# Side-chain recognition between a nanobody and an archaeal Nmd3 domain

The site on the Nmd3 N-terminal domain-containing protein of a Candidatus Woesearchaeota archaeon posed a problem of mixed chemistry. Across a helix, its flanking loops and nearby strands, hydrophobic side chains lay among lysines and carboxylates. A binder had to cover nonpolar surface without leaving charged groups stripped of water and unpaired.

Target sequence: MKEGIYSNEGYFEAKLQIRPADKKIIDYALSEITKRKNVFIAKEVKLKTGIDFYITSYRFAVSLARNMKRKFGGEIKISRQLYTQHYLTSKLVYRITVLYRVKKQPL

Starting nanobody, a 114-residue VHH: QVQLVETGGGLVQPGGSLRLSCTASGFTFSDHFMTWYRQAPGKQRELVAVINPDGKYTNYTDSVRGRFTISRDNTKNMVYLQMNSLKPEDTAVYYCNVVWIDSWGQGTQVTVSS

Backbone model:
């Protein structure tokens, strides 16, 4: 069974956070995910502070963030978070959170 | 203002087909990724399909892969969802959307029932 969560929200393994929202960086991320047949975005959450993508592969999410840092600079923080307890099995379910902070530009 | 208008929903039997259309205005359509979402009663909205700005790349959630096709016409500012081999679990309100823009239309109801 996959490591992700099966719920009303669909399956996902990682949350990629982009802070702040930056169209060039978001378009790069969307392009890389869209090209990859075995990876999908379960949902997106738009915030005043940025955007979150819920991604079906944690390994791809980490690889993508590292490529974003290589291409655009910025910073990455990776953490593992308890998401919930699976209601059918009582098992703890974890999610990887990948935070990408956009490199600040001079004004 | 951004406006998104979904049409083409309806009642079909299992195995049937529908083609959804979305007319978009208020932004530079050809510069944006377009998506289709759906929301079944009692569930959160679910991303179904995505298409890149020039239409060369598409991707789908696993439950619709091989049955649904997203496409776009940048000359008409429209995005489409061709839905084949429809199943009762595809019953939902369908919405088009733009990743960057937090604006939603009324959606179009798709009901698959025998």
């Amino acid at each position: 069974m996959k490591e992700g969560i099966y719920s009303n929200e669909g399956y996902f393994e990682a949350k990629l956070q982009i802070r702040p929202a930056d169209k060039k960086i978001i378009d790069y991320a969307l392009s890389e995910i869209t090209k990859r047949k075995n990876v999908f975005i379960a949902k997106e959450v738009k915030l005043k502070t940025g955007i979150d993508f819920y991604i079906t592969s944690y390994r791809f999410a980490v690889s993508l963030a590292r490529n974003m840092k290589r291409k655009f600079g910025g910073e990455i923080k990776i953490s593992r978070q308890l998401y919930t307890q699976h209601y059918l099995t009582s098992k703890l379910v974890y999610r990887i959170t990948v935070l990408y902070r956009v490199k600040k530009q001079p004004l | 203002q951004v406006q998104l208008v979904e049409t083409g929903g309806g009642l079909v039997q299992p195995g049937g087909s529908l083609r959804l259309s979305c007319t978009a205005s208020g932004f530079t359509f050809s510069d944006h990724f377009m998506t289709w979402y759906r929301q079944a009663p009692g569930k959160q909205r679910e991303l179904v399909a995505v298409i890149n700005p020039d239409g060369k790349y598409t991707n789908y959630t696993d439950s619709v892969r091989g049955r649904f096709t997203i496409s776009r016409d940048n000359t008409k500012n429209m995005v489409y969802l061709q839905m084949n081999s429809l199943k009762p679990e595809d019953t939902a309100v369908y919405y088009c959307n733009v990743v960057w823009i937090d604006s939603w239309g009324q959606g179009t109801q798709v009901t698959v029932s025998s």

None of these binders was made or assayed; all structures and binding effects were computed. Numbering ran sequentially along each chain, without an antibody scheme. Each mutant was built from, and compared with, the current lead, initially the starting nanobody.

## Val99Pro

Predicted binding for Val99Pro was far weaker than for the current lead. In the binder's CDR3, Val99 had rested against target Leu30, Glu44 and Phe53, with a backbone hydrogen bond to Lys46. The mutant could not be placed reliably. Proline lacks an amide hydrogen and restricts the backbone, so it may have distorted the loop.

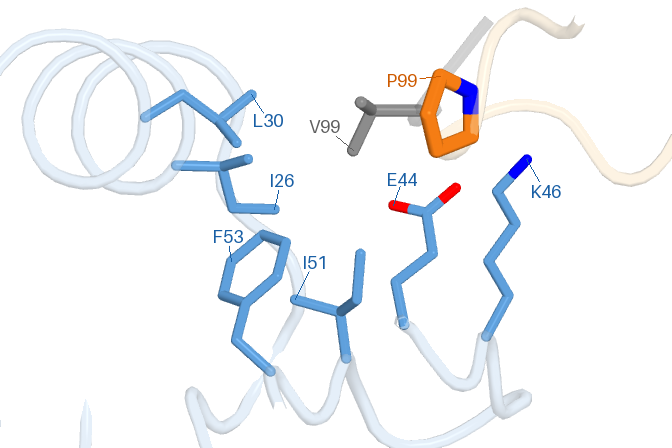
Val99Pro overlaid on the earlier pose near target Leu30, Glu44, Lys46 and Phe53, with the old side chain gray, the new one orange and target residues blue. Each close-up shows one of several predicted models, with close polar atoms joined by dashes; the text follows the consensus of the predictions, so the two can differ.

## Asp31Trp, Thr58Leu and Val99Ala

The modelled interface with Asp31Trp, Thr58Leu and Val99Ala was much poorer, and no dependable pose emerged. Binder Asp31, in CDR1, had made a backbone hydrogen bond to target Lys23, while Thr58, in CDR2, had only grazed target Thr34 and Lys37. Alanine offered less packing surface than Val99, but the loss could not be assigned to one edit.

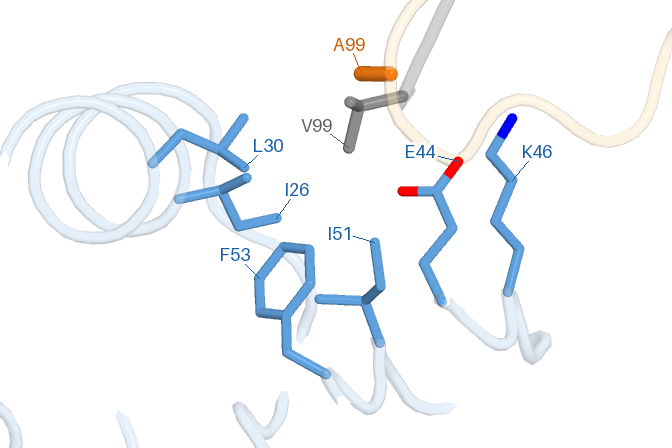
Val99Ala overlaid on the earlier pose near target Leu30, Glu44 and Phe53.

## Ile101Ser

Introducing Ile101Ser sharply lowered the predicted affinity and left the binding mode unresolved. Binder Ile101, in CDR3, had hydrogen-bonded through its backbone to target Lys46. Serine could do the same, so the contacts did not explain the loss; the hydrophobic side chain may have supported the loop itself.

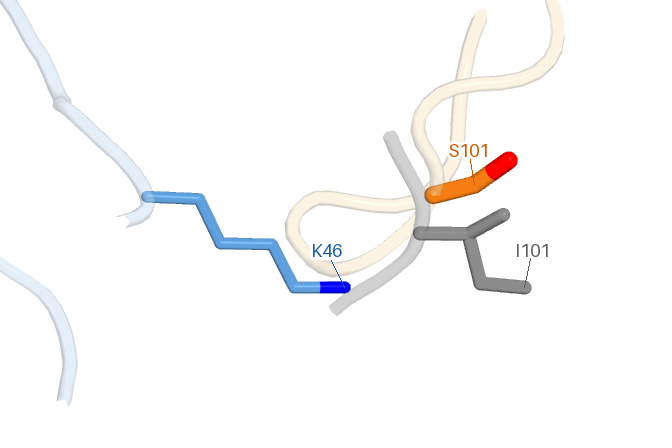
Ile101Ser beside target Lys46.

## Phe33Gln, Val99Gln and Trp100Met

Carrying Phe33Gln, Val99Gln and Trp100Met, the binder was expected to attach far less firmly, with no trustworthy pose. Its CDR1 Phe33 had lain on target Asp27, Leu30 and Ser31, and its CDR3 Trp100 on target Ala21, Asp22, Lys23 and Ile26. Removing two aromatic side chains and making position 99 polar plausibly weakened packing, although the effects were inseparable.

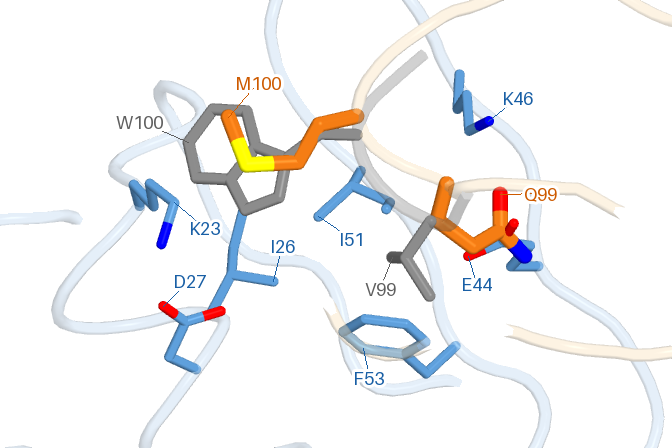
Val99Gln and Trp100Met overlaid on the earlier pose near target Lys23, Ile26, Glu44 and Phe53.

## Asn59Gly

Computed binding strength for Asn59Gly fell well below that of the current lead. Binder Asn59, in CDR2, had hydrogen-bonded to the backbone of target Ile33, Arg36 and Val39 while touching Thr34 and Phe40. Glycine had no side chain to sustain this network, which probably explained why no convincing complex appeared.

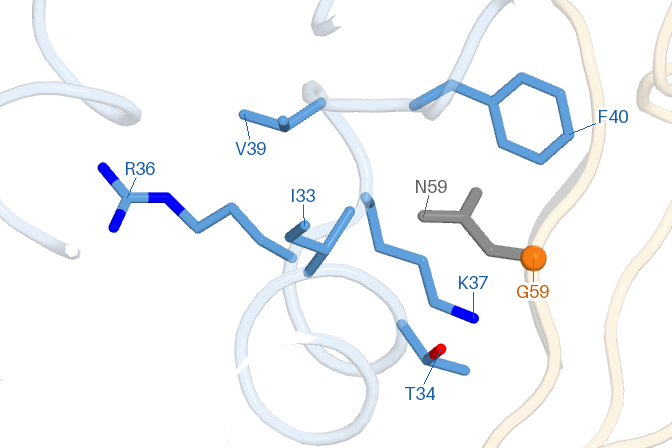
Asn59Gly overlaid on the earlier pose near target Ile33, Arg36 and Val39.

## Asp31Ile, Val50Asp and Ile101Ser

The predicted interface with Asp31Ile, Val50Asp and Ile101Ser was far worse, and its geometry uncertain. Binder Val50, in CDR2, had brushed target Thr34 and Phe40, an unpromising setting for a carboxylate. However, Ile101Ser had been severely damaging alone, so little could be inferred about the other edits.

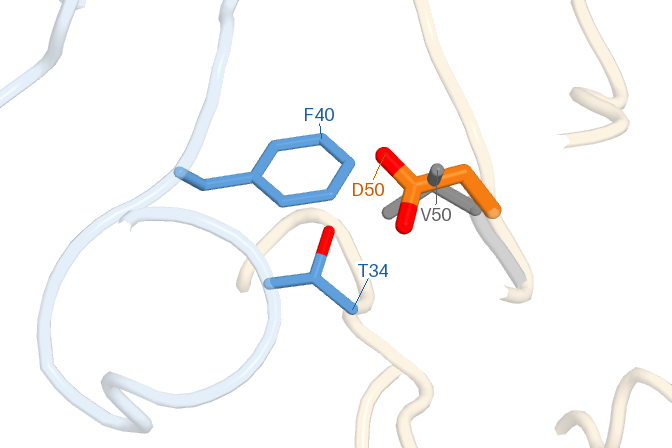
Val50Asp overlaid on the earlier pose near target Thr34 and Phe40.

## Tyr57Trp

Introducing Tyr57Trp greatly reduced the modelled affinity. Binder Tyr57, in CDR2, had leaned on target Lys35, whereas the mutant found no credible placement. The larger indole may have been hard to accommodate at the end of the target helix.

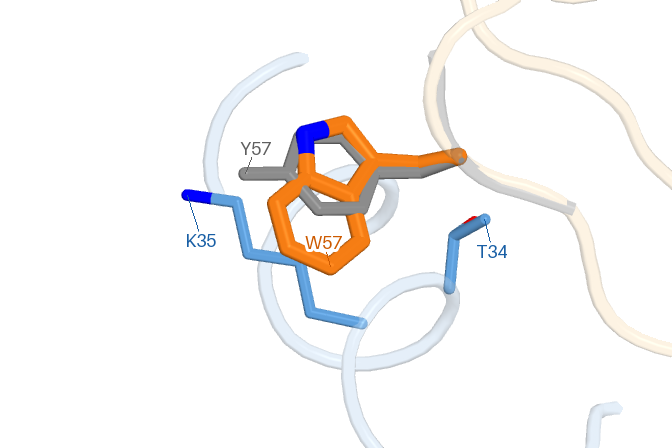
Tyr57Trp overlaid on the earlier pose near target Thr34 and Lys35.

## Asn59Ile

With Asn59Ile, the binder was predicted to hold much less firmly, again without a reliable pose. Isoleucine kept roughly the bulk of asparagine but could not replace its hydrogen bonds to the target backbone. Taken with the glycine mutant, this suggested that the position needed its amide.

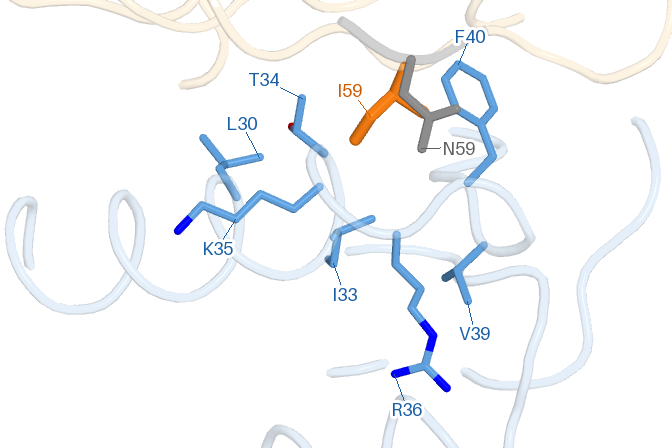
Asn59Ile overlaid on the earlier pose near target Ile33, Thr34, Arg36, Val39 and Phe40.

## Trp100Glu

Binding of Trp100Glu was computed to be far weaker, and its orientation remained undetermined. The edit replaced the binder's indole, which had covered target Ile26 and its neighbors, with a carboxylate near target Asp22 and Asp27. Lost hydrophobic contact and charge repulsion could both have contributed.

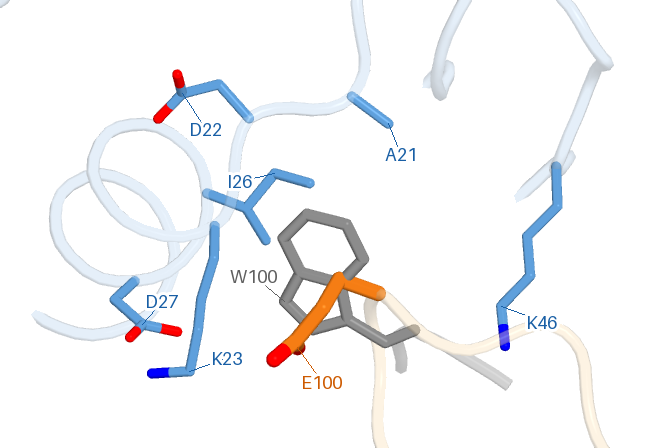
Trp100Glu near target Asp22, Lys23, Ile26 and Asp27.

## Val50Ala

The modelled interface for Val50Ala was much worse and yielded no assured pose. Valine's slight contact with target Thr34 and Phe40 hardly accounted for so large an effect. Removing two methyl groups may have left a gap or loosened the binder's own packing.

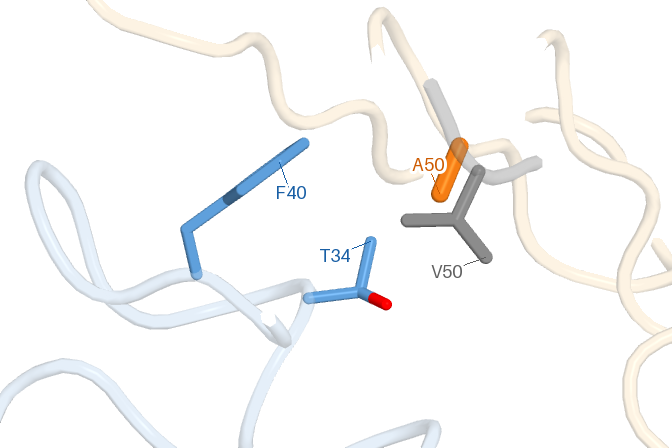
Val50Ala near target Thr34 and Phe40.

## Tyr57Glu

Introducing Tyr57Glu raised the predicted affinity, and this mutant became the current lead. Glutamate preserved tyrosine's contact with target Lys35 and added a salt bridge to Lys37, although framework Gln44 lost touch with target Glu9. A flexible anion apparently suited these lysines better than either aromatic side chain.

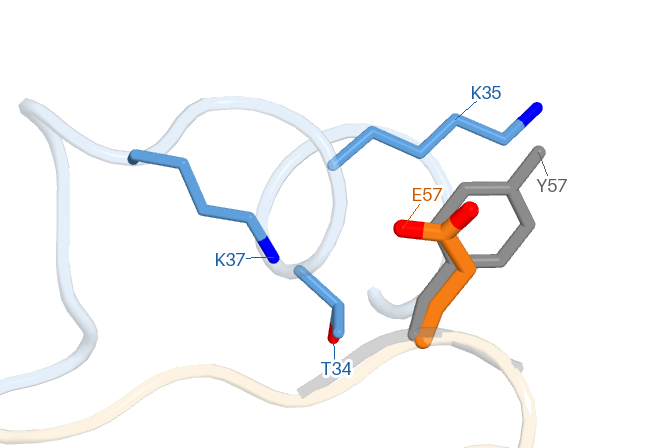
Tyr57Glu near target Thr34, Lys35 and Lys37.

## Val99Ile

Carrying Val99Ile, the binder was expected to attach about as firmly as the current lead, which was retained. Isoleucine still met target Leu30, Glu44 and Phe53, but the backbone bond to Lys46 disappeared, as did binder Glu57's packing against target Lys35. That hydrogen bond therefore seemed dispensable, and its loss alone an unlikely explanation for the proline result.

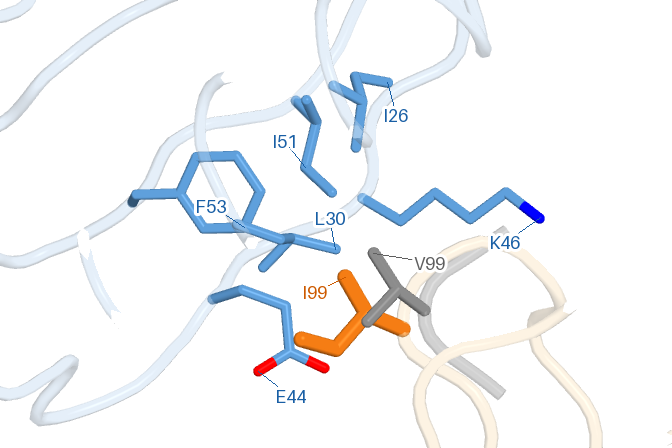
Val99Ile near target Leu30, Glu44, Lys46 and Phe53.

## Ile101Leu

Predicted binding for Ile101Leu was roughly level with the current lead, and the edit was set aside. Leucine gave up the backbone bond to target Lys46 and made no persistent target contact. Its contrast with serine supported the inference that hydrophobic bulk here served the binder's own structure.

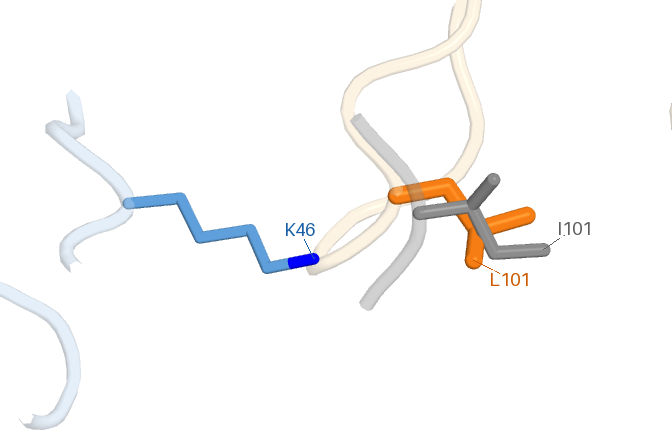
Ile101Leu beside target Lys46.

## Asp31Tyr

The computed interface for Asp31Tyr was far poorer, with no well-defined complex. Binder Asp31's bond to target Lys23 had involved backbone, so it did not directly explain the result. The aspartate may also have supplied a favorable charge near that lysine, as tyrosine, tryptophan and isoleucine could not.

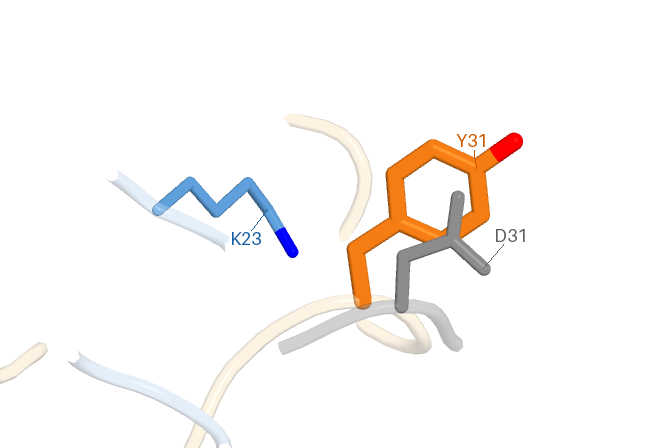
Asp31Tyr beside target Lys23.

## Val50Ile

Introducing Val50Ile increased the modelled affinity, and the edit joined Tyr57Glu in the current lead. Where valine had only skimmed target Thr34 and Phe40, isoleucine packed against both, and binder Gln44 regained contact with target Glu9. The extra carbon probably filled a space that alanine had widened.

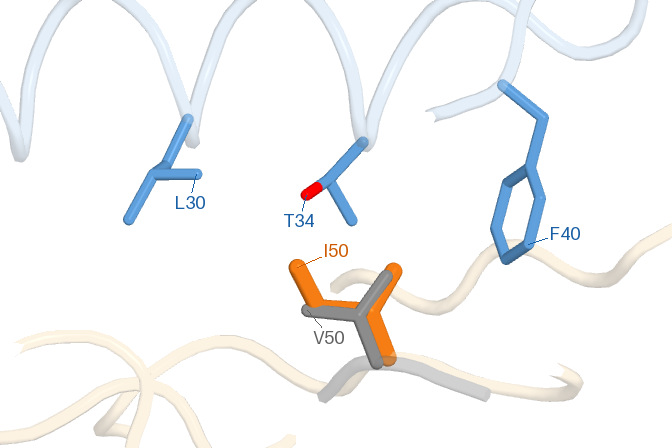
Val50Ile near target Leu30, Thr34 and Phe40.

## Pro53Lys, Val99Ile and Ile101Leu

With Pro53Lys, Val99Ile and Ile101Leu, the binder was predicted to attach more firmly, and all three were carried forward. In CDR2, Pro53 had made no lasting target contact; lysine formed a salt bridge with target Asp27, despite approaching the like-charged Lys23. Binder Asp31 gained a salt bridge to that target lysine, and framework Tyr37 a hydrogen bond to target Glu44. Binder Ile99 kept valine's packing, while backbone bonding to target Lys46 passed from binder residues 98, 99 and 101 to Trp100.

The two aliphatic edits had each been neutral in an earlier lead, making Pro53Lys a plausible source of the gain, but it was never examined alone.

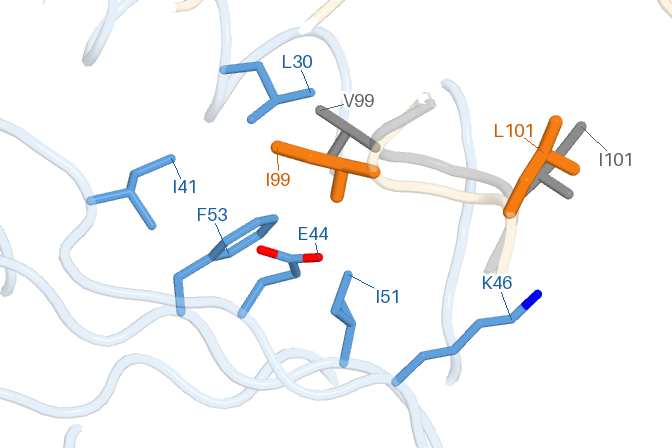
Val99Ile and Ile101Leu near target Leu30, Glu44, Lys46 and Phe53.

## Trp100Leu

Computed binding strength for Trp100Leu about matched the current lead, which stayed unchanged. Leucine surrendered contacts with target Ala21, Asp22 and Lys23 but kept Ile26 and the backbone bond to Lys46. Nonpolar cover for target Ile26 seemed sufficient in this background.

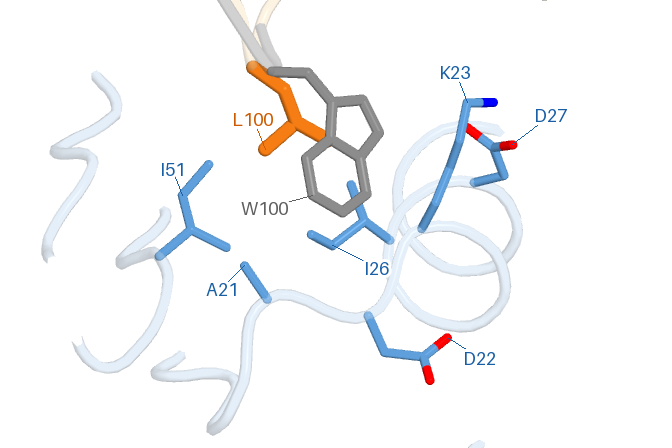
Trp100Leu near target Ala21, Asp22, Lys23 and Ile26.

## Trp100Phe

The predicted interface for Trp100Phe was about equal to that of the current lead, so tryptophan remained. Phenylalanine lost target Ala21 and Asp22 but retained Lys23, Ile26 and the backbone bond to Lys46. Hydrophobic character again appeared to matter more than ring size.

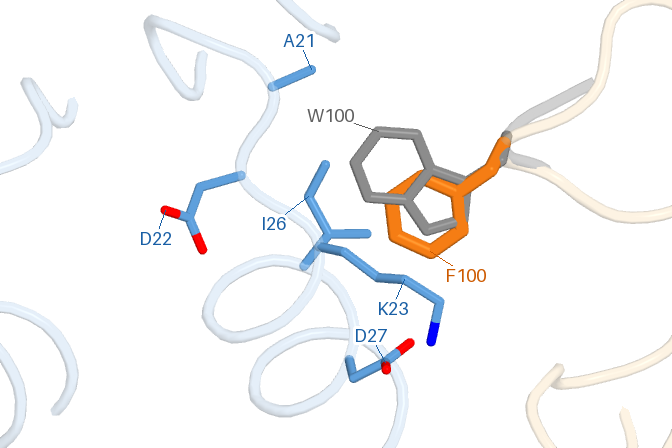
Trp100Phe near target Lys23 and Ile26.

## What the target asked of a binder

The best design combined Val50Ile, Pro53Lys, Tyr57Glu, Val99Ile and Ile101Leu. Its predicted binding far exceeded that of the starting nanobody, and its interface was modelled with confidence.

Final sequence: QVQLVETGGGLVQPGGSLRLSCTASGFTFSDHFMTWYRQAPGKQRELVAIINKDGKETNYTDSVRGRFTISRDNTKNMVYLQMNSLKPEDTAVYYCNVIWLDSWGQGTQVTVSS

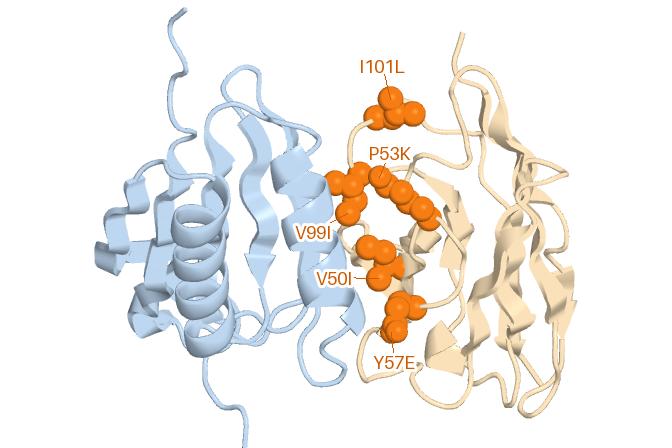
The final complex, with the target pale blue, the binder pale orange and side chains that differ from the start as orange spheres.

The predictions favored nonpolar side chains at binder positions 50, 99 and 100: isoleucine against target Thr34 and Phe40, valine or isoleucine against target Leu30 and Phe53, and tryptophan, phenylalanine or leucine over target Ile26. Position 101 accepted isoleucine or leucine. Binder Phe33 and Leu47 added packing, though neither was varied alone.

Among polar binder residues, the predictions favored Asn59 bonding to the target backbone, Asp31 beside target Lys23, Glu57 beside target Lys37 and, less certainly, Lys53 beside target Asp27. They argued against replacing Asn59, shrinking position 50, placing bulky aromatics at 31 or tryptophan at 57, and introducing proline at 99, glutamate at 100 or serine at 101.